# Side-chain replacements in a nanobody against a molybdopterin synthase sulfur carrier

The target is the sulfur carrier subunit of molybdopterin synthase from Chloroflexota, possibly one domain of it. The modelled site takes in a helix and its neighbouring loops, a strand residue and the N-terminus.

Target sequence: MPTLFIPIEMRKLTNGAKSIEVAGITLRDAVSELNGLFPGIQDEIFSGTRIRPGLAAVIDGEQTVEGPRAKLKINSEVHFLKPISGGC

Starting nanobody (VHH): QVQLQESGGGLVQAGGSLRLSCAASGTISSDDIYGWYRQAPGKEREFVATINSDRRTGYADSVKGRFTISRDNAKNTVYLQMNSLKPEDTAVYYCAVLLLSQGLERYWGQGTQVTVSS

Modelled complex:
């Protein structure tokens, strides 16, 4: 089962859980499953049909360019990170 | 110690409907989270739907709009109403519970077969 690693700023929504195993086969399905477990977390990750501006989904060490349609492998590890953009 | 018993599976024609039930017993709480998952032959188990204690839900894109998860806390029972069934919905459907009071341990039922003929 893929594992979603919860960034520290979102862990209030997951009761402190640092990671959750999911069965979603795409990033969208995995986040939808996660939102059913911990309501509200989907809005922290997605804005409409896209990953929120200023958030990156890193799947198995590579930042996705496919967004929510990115496919997950059976042992995929997904991190949600804020890229260092600074605006500066 | 948790026991989950699925029922309601069977054979149905495409476009038909089925309602699955999952009765939970053992060391469970009304705060625990339930879900339905499915596994087709030769494929990995996949997410279908989840419902938390406040009846907030999550659905996979492939079933959204066709399947509805619900729960009856008085009976410790979770339901999956499956409408507009397609042959690709054919799988063994598993009920699961995520135990918030026990460190997010997940327990699985034995599964019930759903077969959708074209």
């Amino acid at each position: 089962m893929p594992t979603l690693f919860i960034p520290i700023e979102m862990r209030k929504l997951t009761n402190g859980a640092k990671s959750i195993e999911v069965a979603g086969i795409t990033l969208r399905d995995a986040v939808s499953e996660l939102n059913g477990l911990f309501p509200g977390i989907q809005d922290e990750i997605f804005s409409g049909t896209r990953i929120r501006p200023g958030l990156a989904a890193v799947i198995d060490g590579e930042q996705t360019v496919e967004g929510p349609r990115a496919k997950l492998k059976i042992n995929s590890e997904v991190h949600f990170l804020k890229p260092i953009s600074g605006g500066c | 110690q948790v026991q989950l018993q699925e029922s309601g599976g069977g054979l149905v024609q495409a476009g038909g409907s089925l309602r699955l039930s999952c009765a939970a017993s053992g060391t469970i709480s009304s705060d625990d989270i339930y879900g339905w998952y499915r596994q087709a032959p030769g494929k990995e188990r996949e997410f279908v739907a989840t419902i938390n204690s406040d009846r907030r839900t999550g659905y996979a894109d492939s079933v959204k709009g066709r399947f509805t998860i619900s729960r009856d806390n008085a009976k410790n029972t979770v339901y999956l109403q499956m409408n507009s069934l397609k042959p690709e919905d054919t799988a063994v459907y598993y009920c699961a519970v995520l135990l918030l009071s026990q460190g997010l341990e997940r327990y699985w039922g034995q599964g019930t077969q759903v077969t959708v003929s074209s």

All structures here are computed, and the effect of each replacement is inferred from how a prediction rates the interface, not measured. Numbering is sequential along each chain and follows no antibody scheme. Replacements are always in the binder, and each mutant is compared with the template, the best design so far.

## 1. p.Asn52Thr

Asn52, in CDR2, rests against target Pro39. One would expect the mutant to bind about as tightly as the template, which stays. Thr52 also meets Pro39, so these small polar residues seem to do the same job.

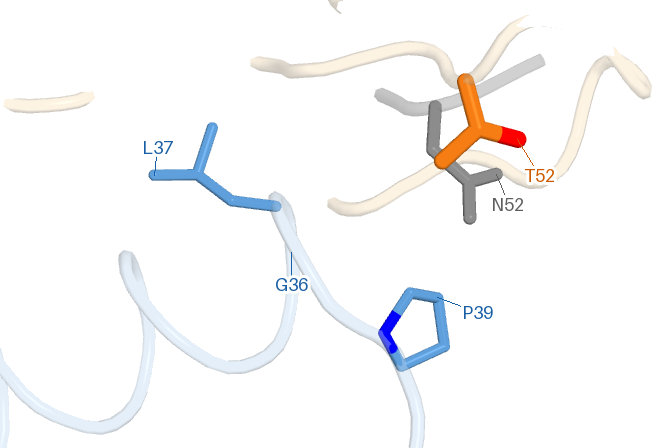
p.Asn52Thr near target Gly36, Leu37 and Pro39, with the old side chain gray, the new one orange and target residues blue. Each close-up shows one of several predicted models, with close polar atoms joined by dashes; the discussion ignores those that don't recur across predictions.

## 2. p.Gly58Ala

Gly58, in CDR2, grazes Ser32 and Gly36 of the target helix. The mutant is predicted to be a stronger binder and becomes the template. Ala58 touches the same pair just as lightly, so contacts do not explain the gain. Alanine may help by restricting a flexible backbone.

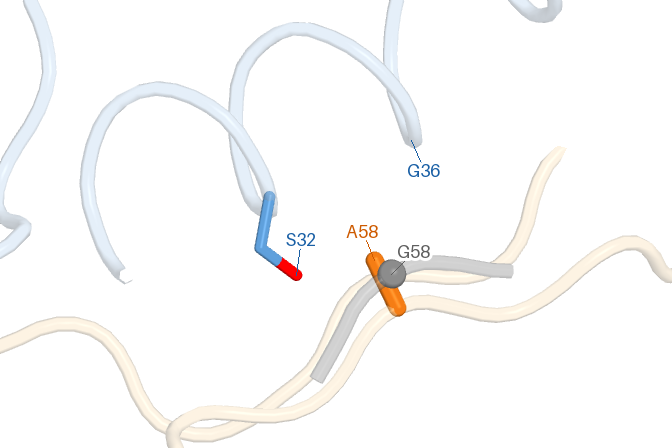
p.Gly58Ala beside target Ser32 and Gly36.

## 3. p.Leu104Pro

Leu104, in CDR3, lies against target Ile20 and Phe38. The target should find this mutant an essentially unchanged partner, and the template stays. Pro104 keeps Ile20 and trades Phe38 for target Ala17, perhaps exchanging one nonpolar contact for a comparable one.

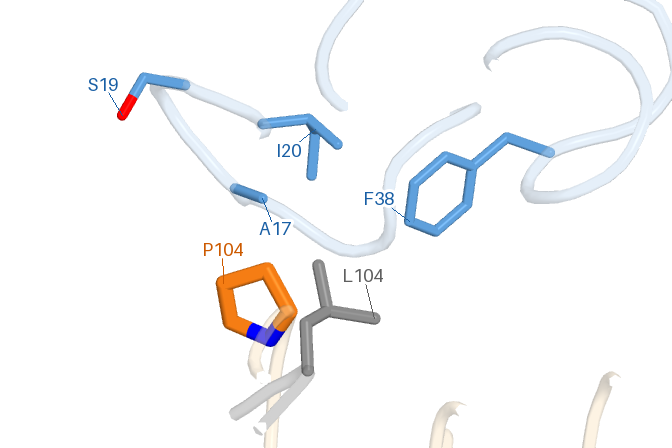
p.Leu104Pro with target Ala17, Ser19, Ile20 and Phe38.

## 4. p.Asn52Arg + p.Arg56Met

In this template's CDR2, Asn52 skims target Gly36 and Pro39, and Arg56 skims Pro39. Predicted affinity improves, and both replacements are carried forward.

Arg52 lies along Gly36 and Pro39 and hydrogen-bonds to the backbone of target Leu37, while Met56 settles against Pro39. Arginine's long arm plausibly suits the end of a helix, where backbone carbonyls are often free, but this mutant cannot divide the credit.

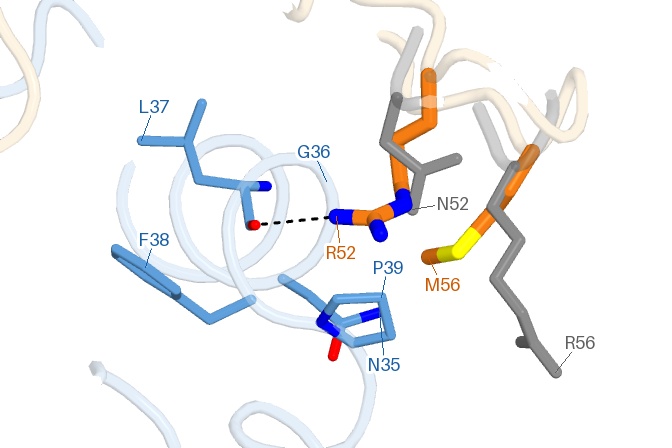
p.Asn52Arg + p.Arg56Met along target Asn35 to Pro39.

## 5. p.Leu100Ile + p.Arg106Lys

In CDR3, Leu100 contacts target Phe38. Arg106 leans on target Met1, hydrogen-bonds to the Glu21 backbone and forms a salt bridge with Glu33. The binding outlook is likely negative, so the template stays.

Both new side chains only brush their former partners. Lysine keeps the charge but may be unable to bridge two sites as a guanidinium group can. Isoleucine's different branching could also contribute.

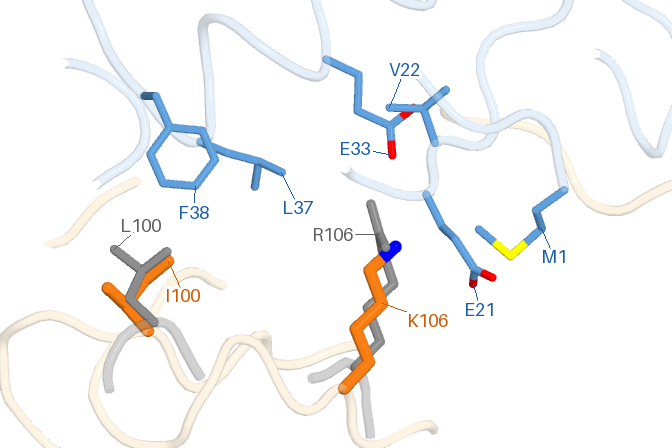
p.Leu100Ile + p.Arg106Lys with target Met1, Glu21, Glu33 and Phe38.

## 6. p.Arg52Lys + p.Leu100His

Arg52 engages target Gly36, Pro39 and the Leu37 backbone, while Leu100 meets target Phe38. Binding is expected to diminish, and neither replacement is kept. His100 still reaches Phe38, but Lys52 has no lasting contact. That points to position 52 without isolating it.

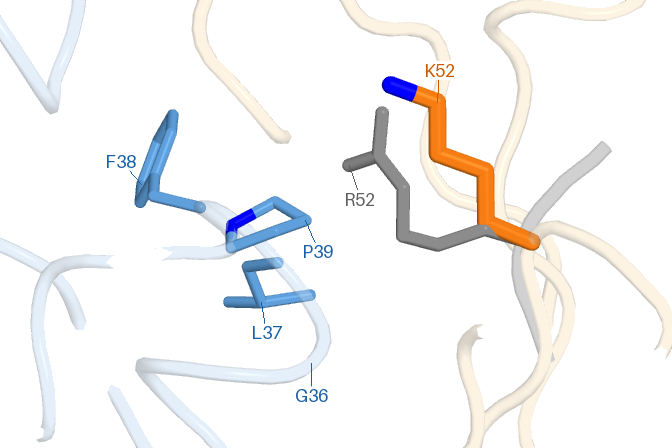
p.Arg52Lys near target Gly36 to Pro39.

## 7. p.Ile33Ser

Binder Ile33, in CDR1, sits against target Leu37. One would expect about the same affinity, and the template stays. Ser33 hardly reaches Leu37. Binder Tyr37 also loses its packing with target Glu33, and Arg52 its packing with Gly36 and Pro39. The contacts do not explain why these losses cost so little.

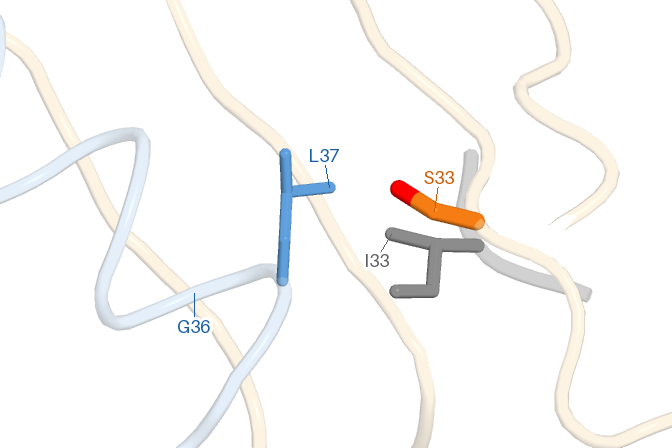
p.Ile33Ser beside target Gly36 and Leu37.

## 8. p.Met56Gln

Met56 rests on target Pro39. The mutant is predicted to be an equally effective binder, leaving the template in place. Gln56 only grazes the proline, suggesting that close nonpolar contact matters little here.

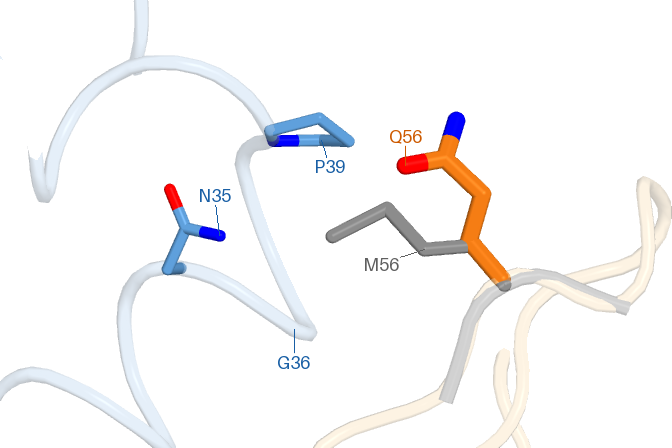
p.Met56Gln near target Asn35, Gly36 and Pro39.

## 9. p.Leu98Asn + p.Arg106Gly

Leu98, in CDR3, contacts target Leu37, and Arg106 links target Met1, Glu21 and Glu33. The target is predicted to find this mutant a far looser partner, so the template stays. No reliable binding pose emerges. Making a hydrophobic contact polar and deleting the arginine side chain could each be responsible.

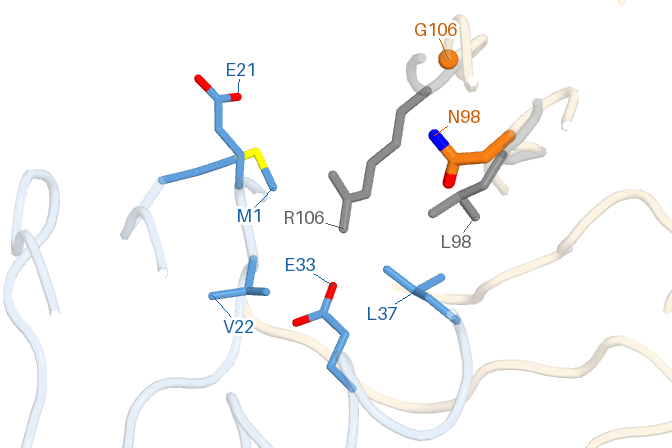
p.Leu98Asn + p.Arg106Gly laid onto the template's pose, with target Met1, Glu21, Glu33 and Leu37.

## 10. p.Tyr59Gly + p.Arg106Thr

Tyr59, in CDR2, hydrogen-bonds through its backbone to target Ser32, while Arg106 makes the same three contacts. Computed affinity is severely compromised, and the pair is dropped. The complex cannot be placed with confidence. Threonine is short and uncharged, so it could not keep the salt bridge, and glycine may loosen the backbone facing Ser32.

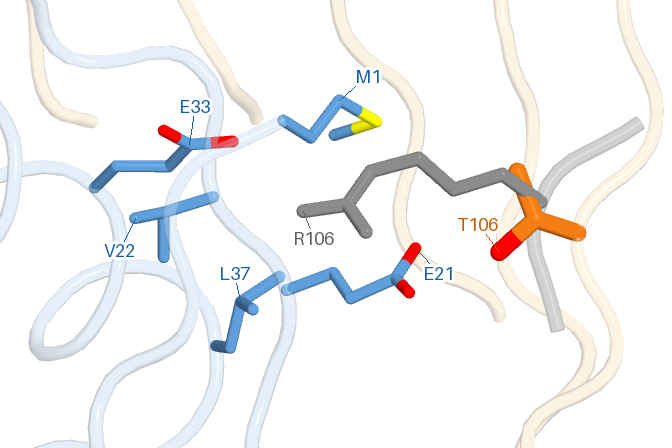
p.Arg106Thr laid onto the template's pose, with target Met1, Glu21 and Glu33.

## 11. p.Thr50Asp + p.Arg106Trp

Thr50, in CDR2, lightly touches target Gly36, and Arg106 holds target Met1, Glu21 and Glu33. The predicted binding outlook is strongly negative, and the template stays. Again the pose is uncertain. Tryptophan offers bulk without positive charge, while aspartate may bring an unpaired charge against the target helix. Their effects cannot be separated.

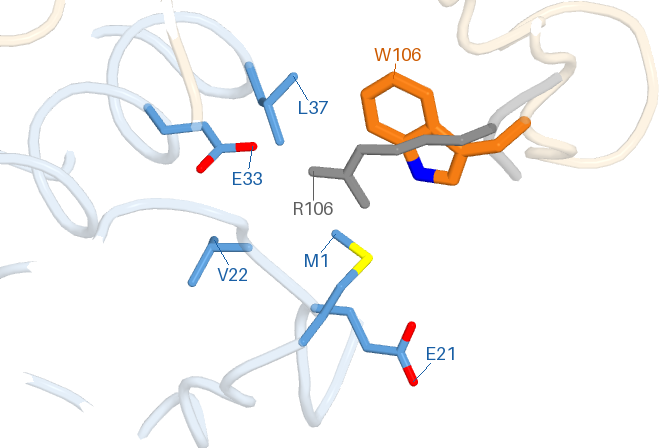
p.Arg106Trp laid onto the template's pose, with target Met1, Glu21 and Glu33.

## 12. p.Arg52Asn

This reversion removes the arginine that meets target Gly36, Pro39 and the Leu37 backbone. Binding is expected to be greatly diminished, so Arg52 stays. The mutant has no dependable pose, perhaps because asparagine is too short to make the same contacts. This isolates Arg52 as important, at least with methionine at 56, since earlier designs did dock with Asn52 and Arg56.

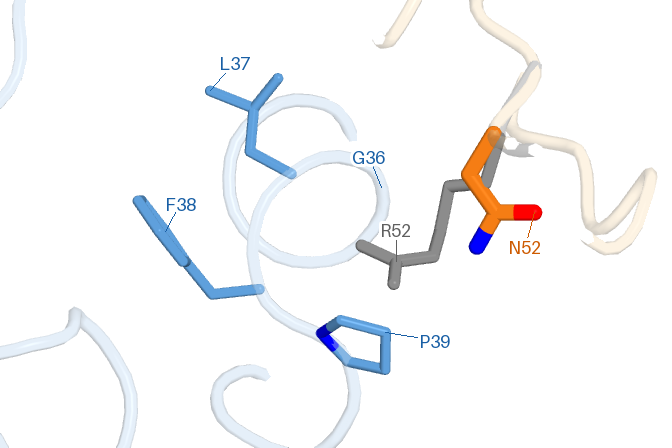
p.Arg52Asn laid onto the template's pose, with target Gly36 to Pro39.

## 13. p.Glu105Lys

Glu105, in CDR3, makes no persistent contact with the target. One would expect this mutant to bind more tightly, and it becomes the template.

Lys105 makes no lasting contact either, while Leu100 loses target Phe38 and Leu104 loses target Ile20, so contacts do not account for the gain. The charge reversal might suit the target's acidic Glu21 and Glu33 from a distance, or reshape the loop.

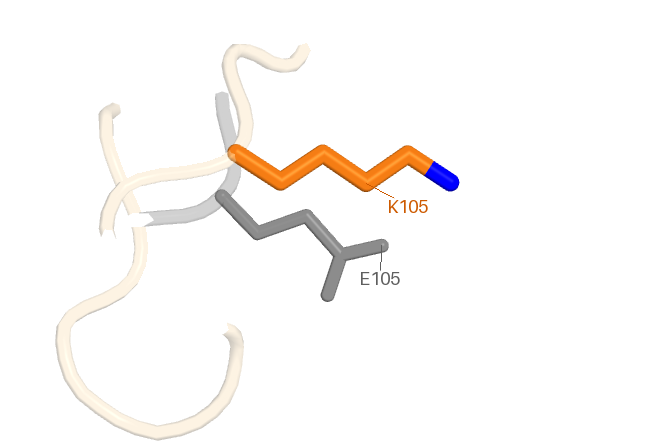
p.Glu105Lys, with no target residue close enough to be drawn.

## 14. p.Leu104Asn

Leu104 now lies against target Leu37 and Phe38. The mutant is predicted to be a weaker binder and is not kept.

Asn104 retains Phe38 and hydrogen-bonds to target Asn15 and the Thr14 backbone. Target Met1 loses Arg106 and gains binder Trp108. The new bonds apparently fail to repay the lost hydrophobic contact, which fits the earlier tolerance of nonpolar proline.

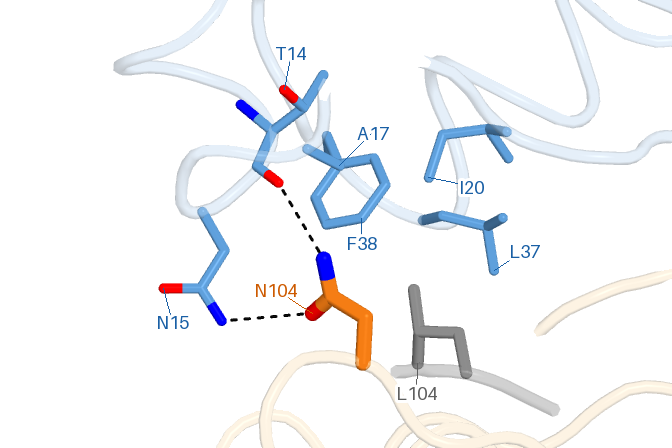
p.Leu104Asn with target Thr14, Asn15, Leu37 and Phe38.

## 15. p.Met56Arg

Met56 contacts target Asn35 and Pro39 in this template. The target should find the reverted mutant much the same partner, and Met56 stays. Arg56 keeps only Pro39, and Arg52 loses target Gly36. Position 56 looks permissive, which suggests that Arg52 supplied most of the gain in mutant 4.

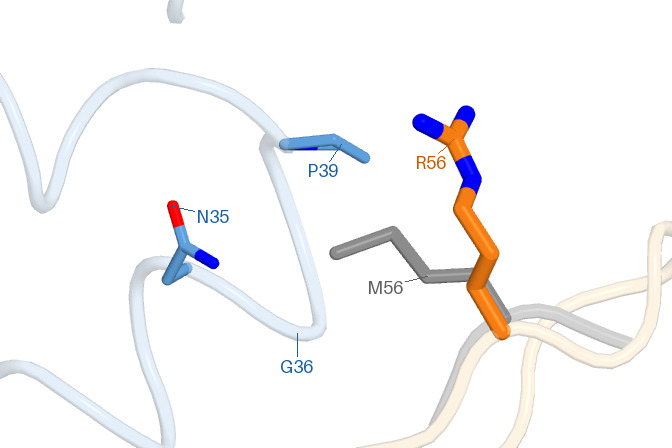
p.Met56Arg near target Asn35, Gly36 and Pro39.

## 16. p.Ala58Ser

Ala58 sits in light contact with target Ser32 and Gly36. Predicted affinity is conserved, and the template stays. Ser58 hydrogen-bonds to both the backbone and side chain of Ser32, but these bonds may only offset the cost of shedding water.

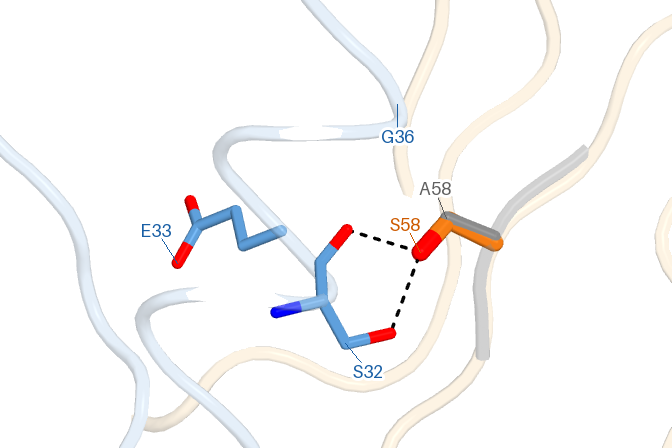
p.Ala58Ser with target Ser32, Glu33 and Gly36.

## 17. p.Ala58Gly

This reversion removes the methyl group near target Ser32 and Gly36. The computed binding outlook is strongly negative, so Ala58 stays. Gly58 grazes only Ser32, and Met56 loses target Asn35. These changes are small for such a drop. Since alanine and serine fare alike, a small side chain may serve mainly to steady CDR2.

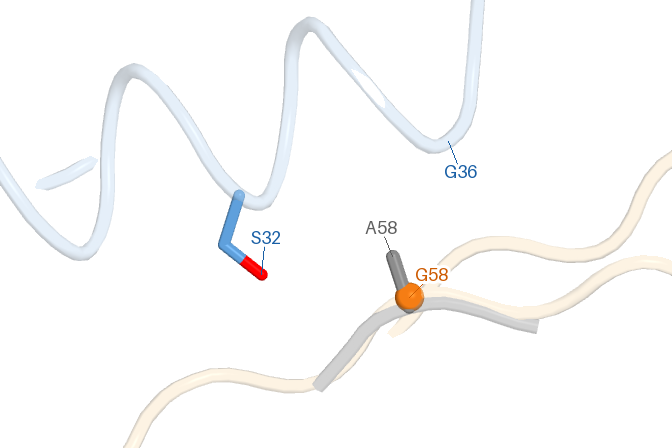
p.Ala58Gly beside target Ser32 and Gly36.

## The best design

Mutant 13 is the best overall, carrying p.Asn52Arg + p.Arg56Met + p.Gly58Ala + p.Glu105Lys. It is predicted to bind far better than the starting nanobody, though its modelled interface is only moderately confident.

Final sequence: QVQLQESGGGLVQAGGSLRLSCAASGTISSDDIYGWYRQAPGKEREFVATIRSDRMTAYADSVKGRFTISRDNAKNTVYLQMNSLKPEDTAVYYCAVLLLSQGLKRYWGQGTQVTVSS

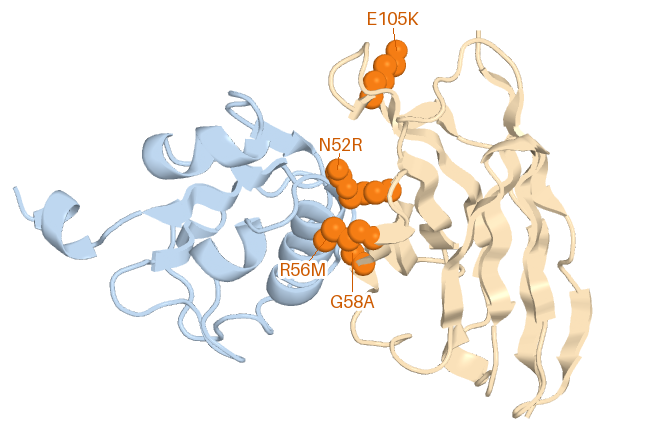
The final complex, with the target pale blue, the binder pale orange and side chains that differ from the start as orange spheres.

## What this target wants

The predictions favor a binder that covers the target helix and the loop after it. In CDR2, that means arginine at 52, reaching the target's Leu37 backbone, and alanine or serine at 58. Position 56 accepts methionine, glutamine or arginine.

In CDR3, they favor a nonpolar residue at 104, near target Leu37 and Phe38, and lysine over glutamate at 105. Arg106, bridging target Glu21 and Glu33, looks worth keeping: every mutant lacking it fares worse, although each also carries a second replacement. The same caveat applies to Leu98 and Tyr59.

The framework supplies contacts that go untested. Binder Phe47 pairs backbones with target Ala23, binder Tyr37 hydrogen-bonds to target Glu33, and binder Asp61 forms a salt bridge with target Arg28.

The predictions argue against glycine at 58, asparagine at 52 or 104, and assuming that lysine can stand in for an interface arginine. Added hydrogen bonds alone do not ensure a better predicted binder.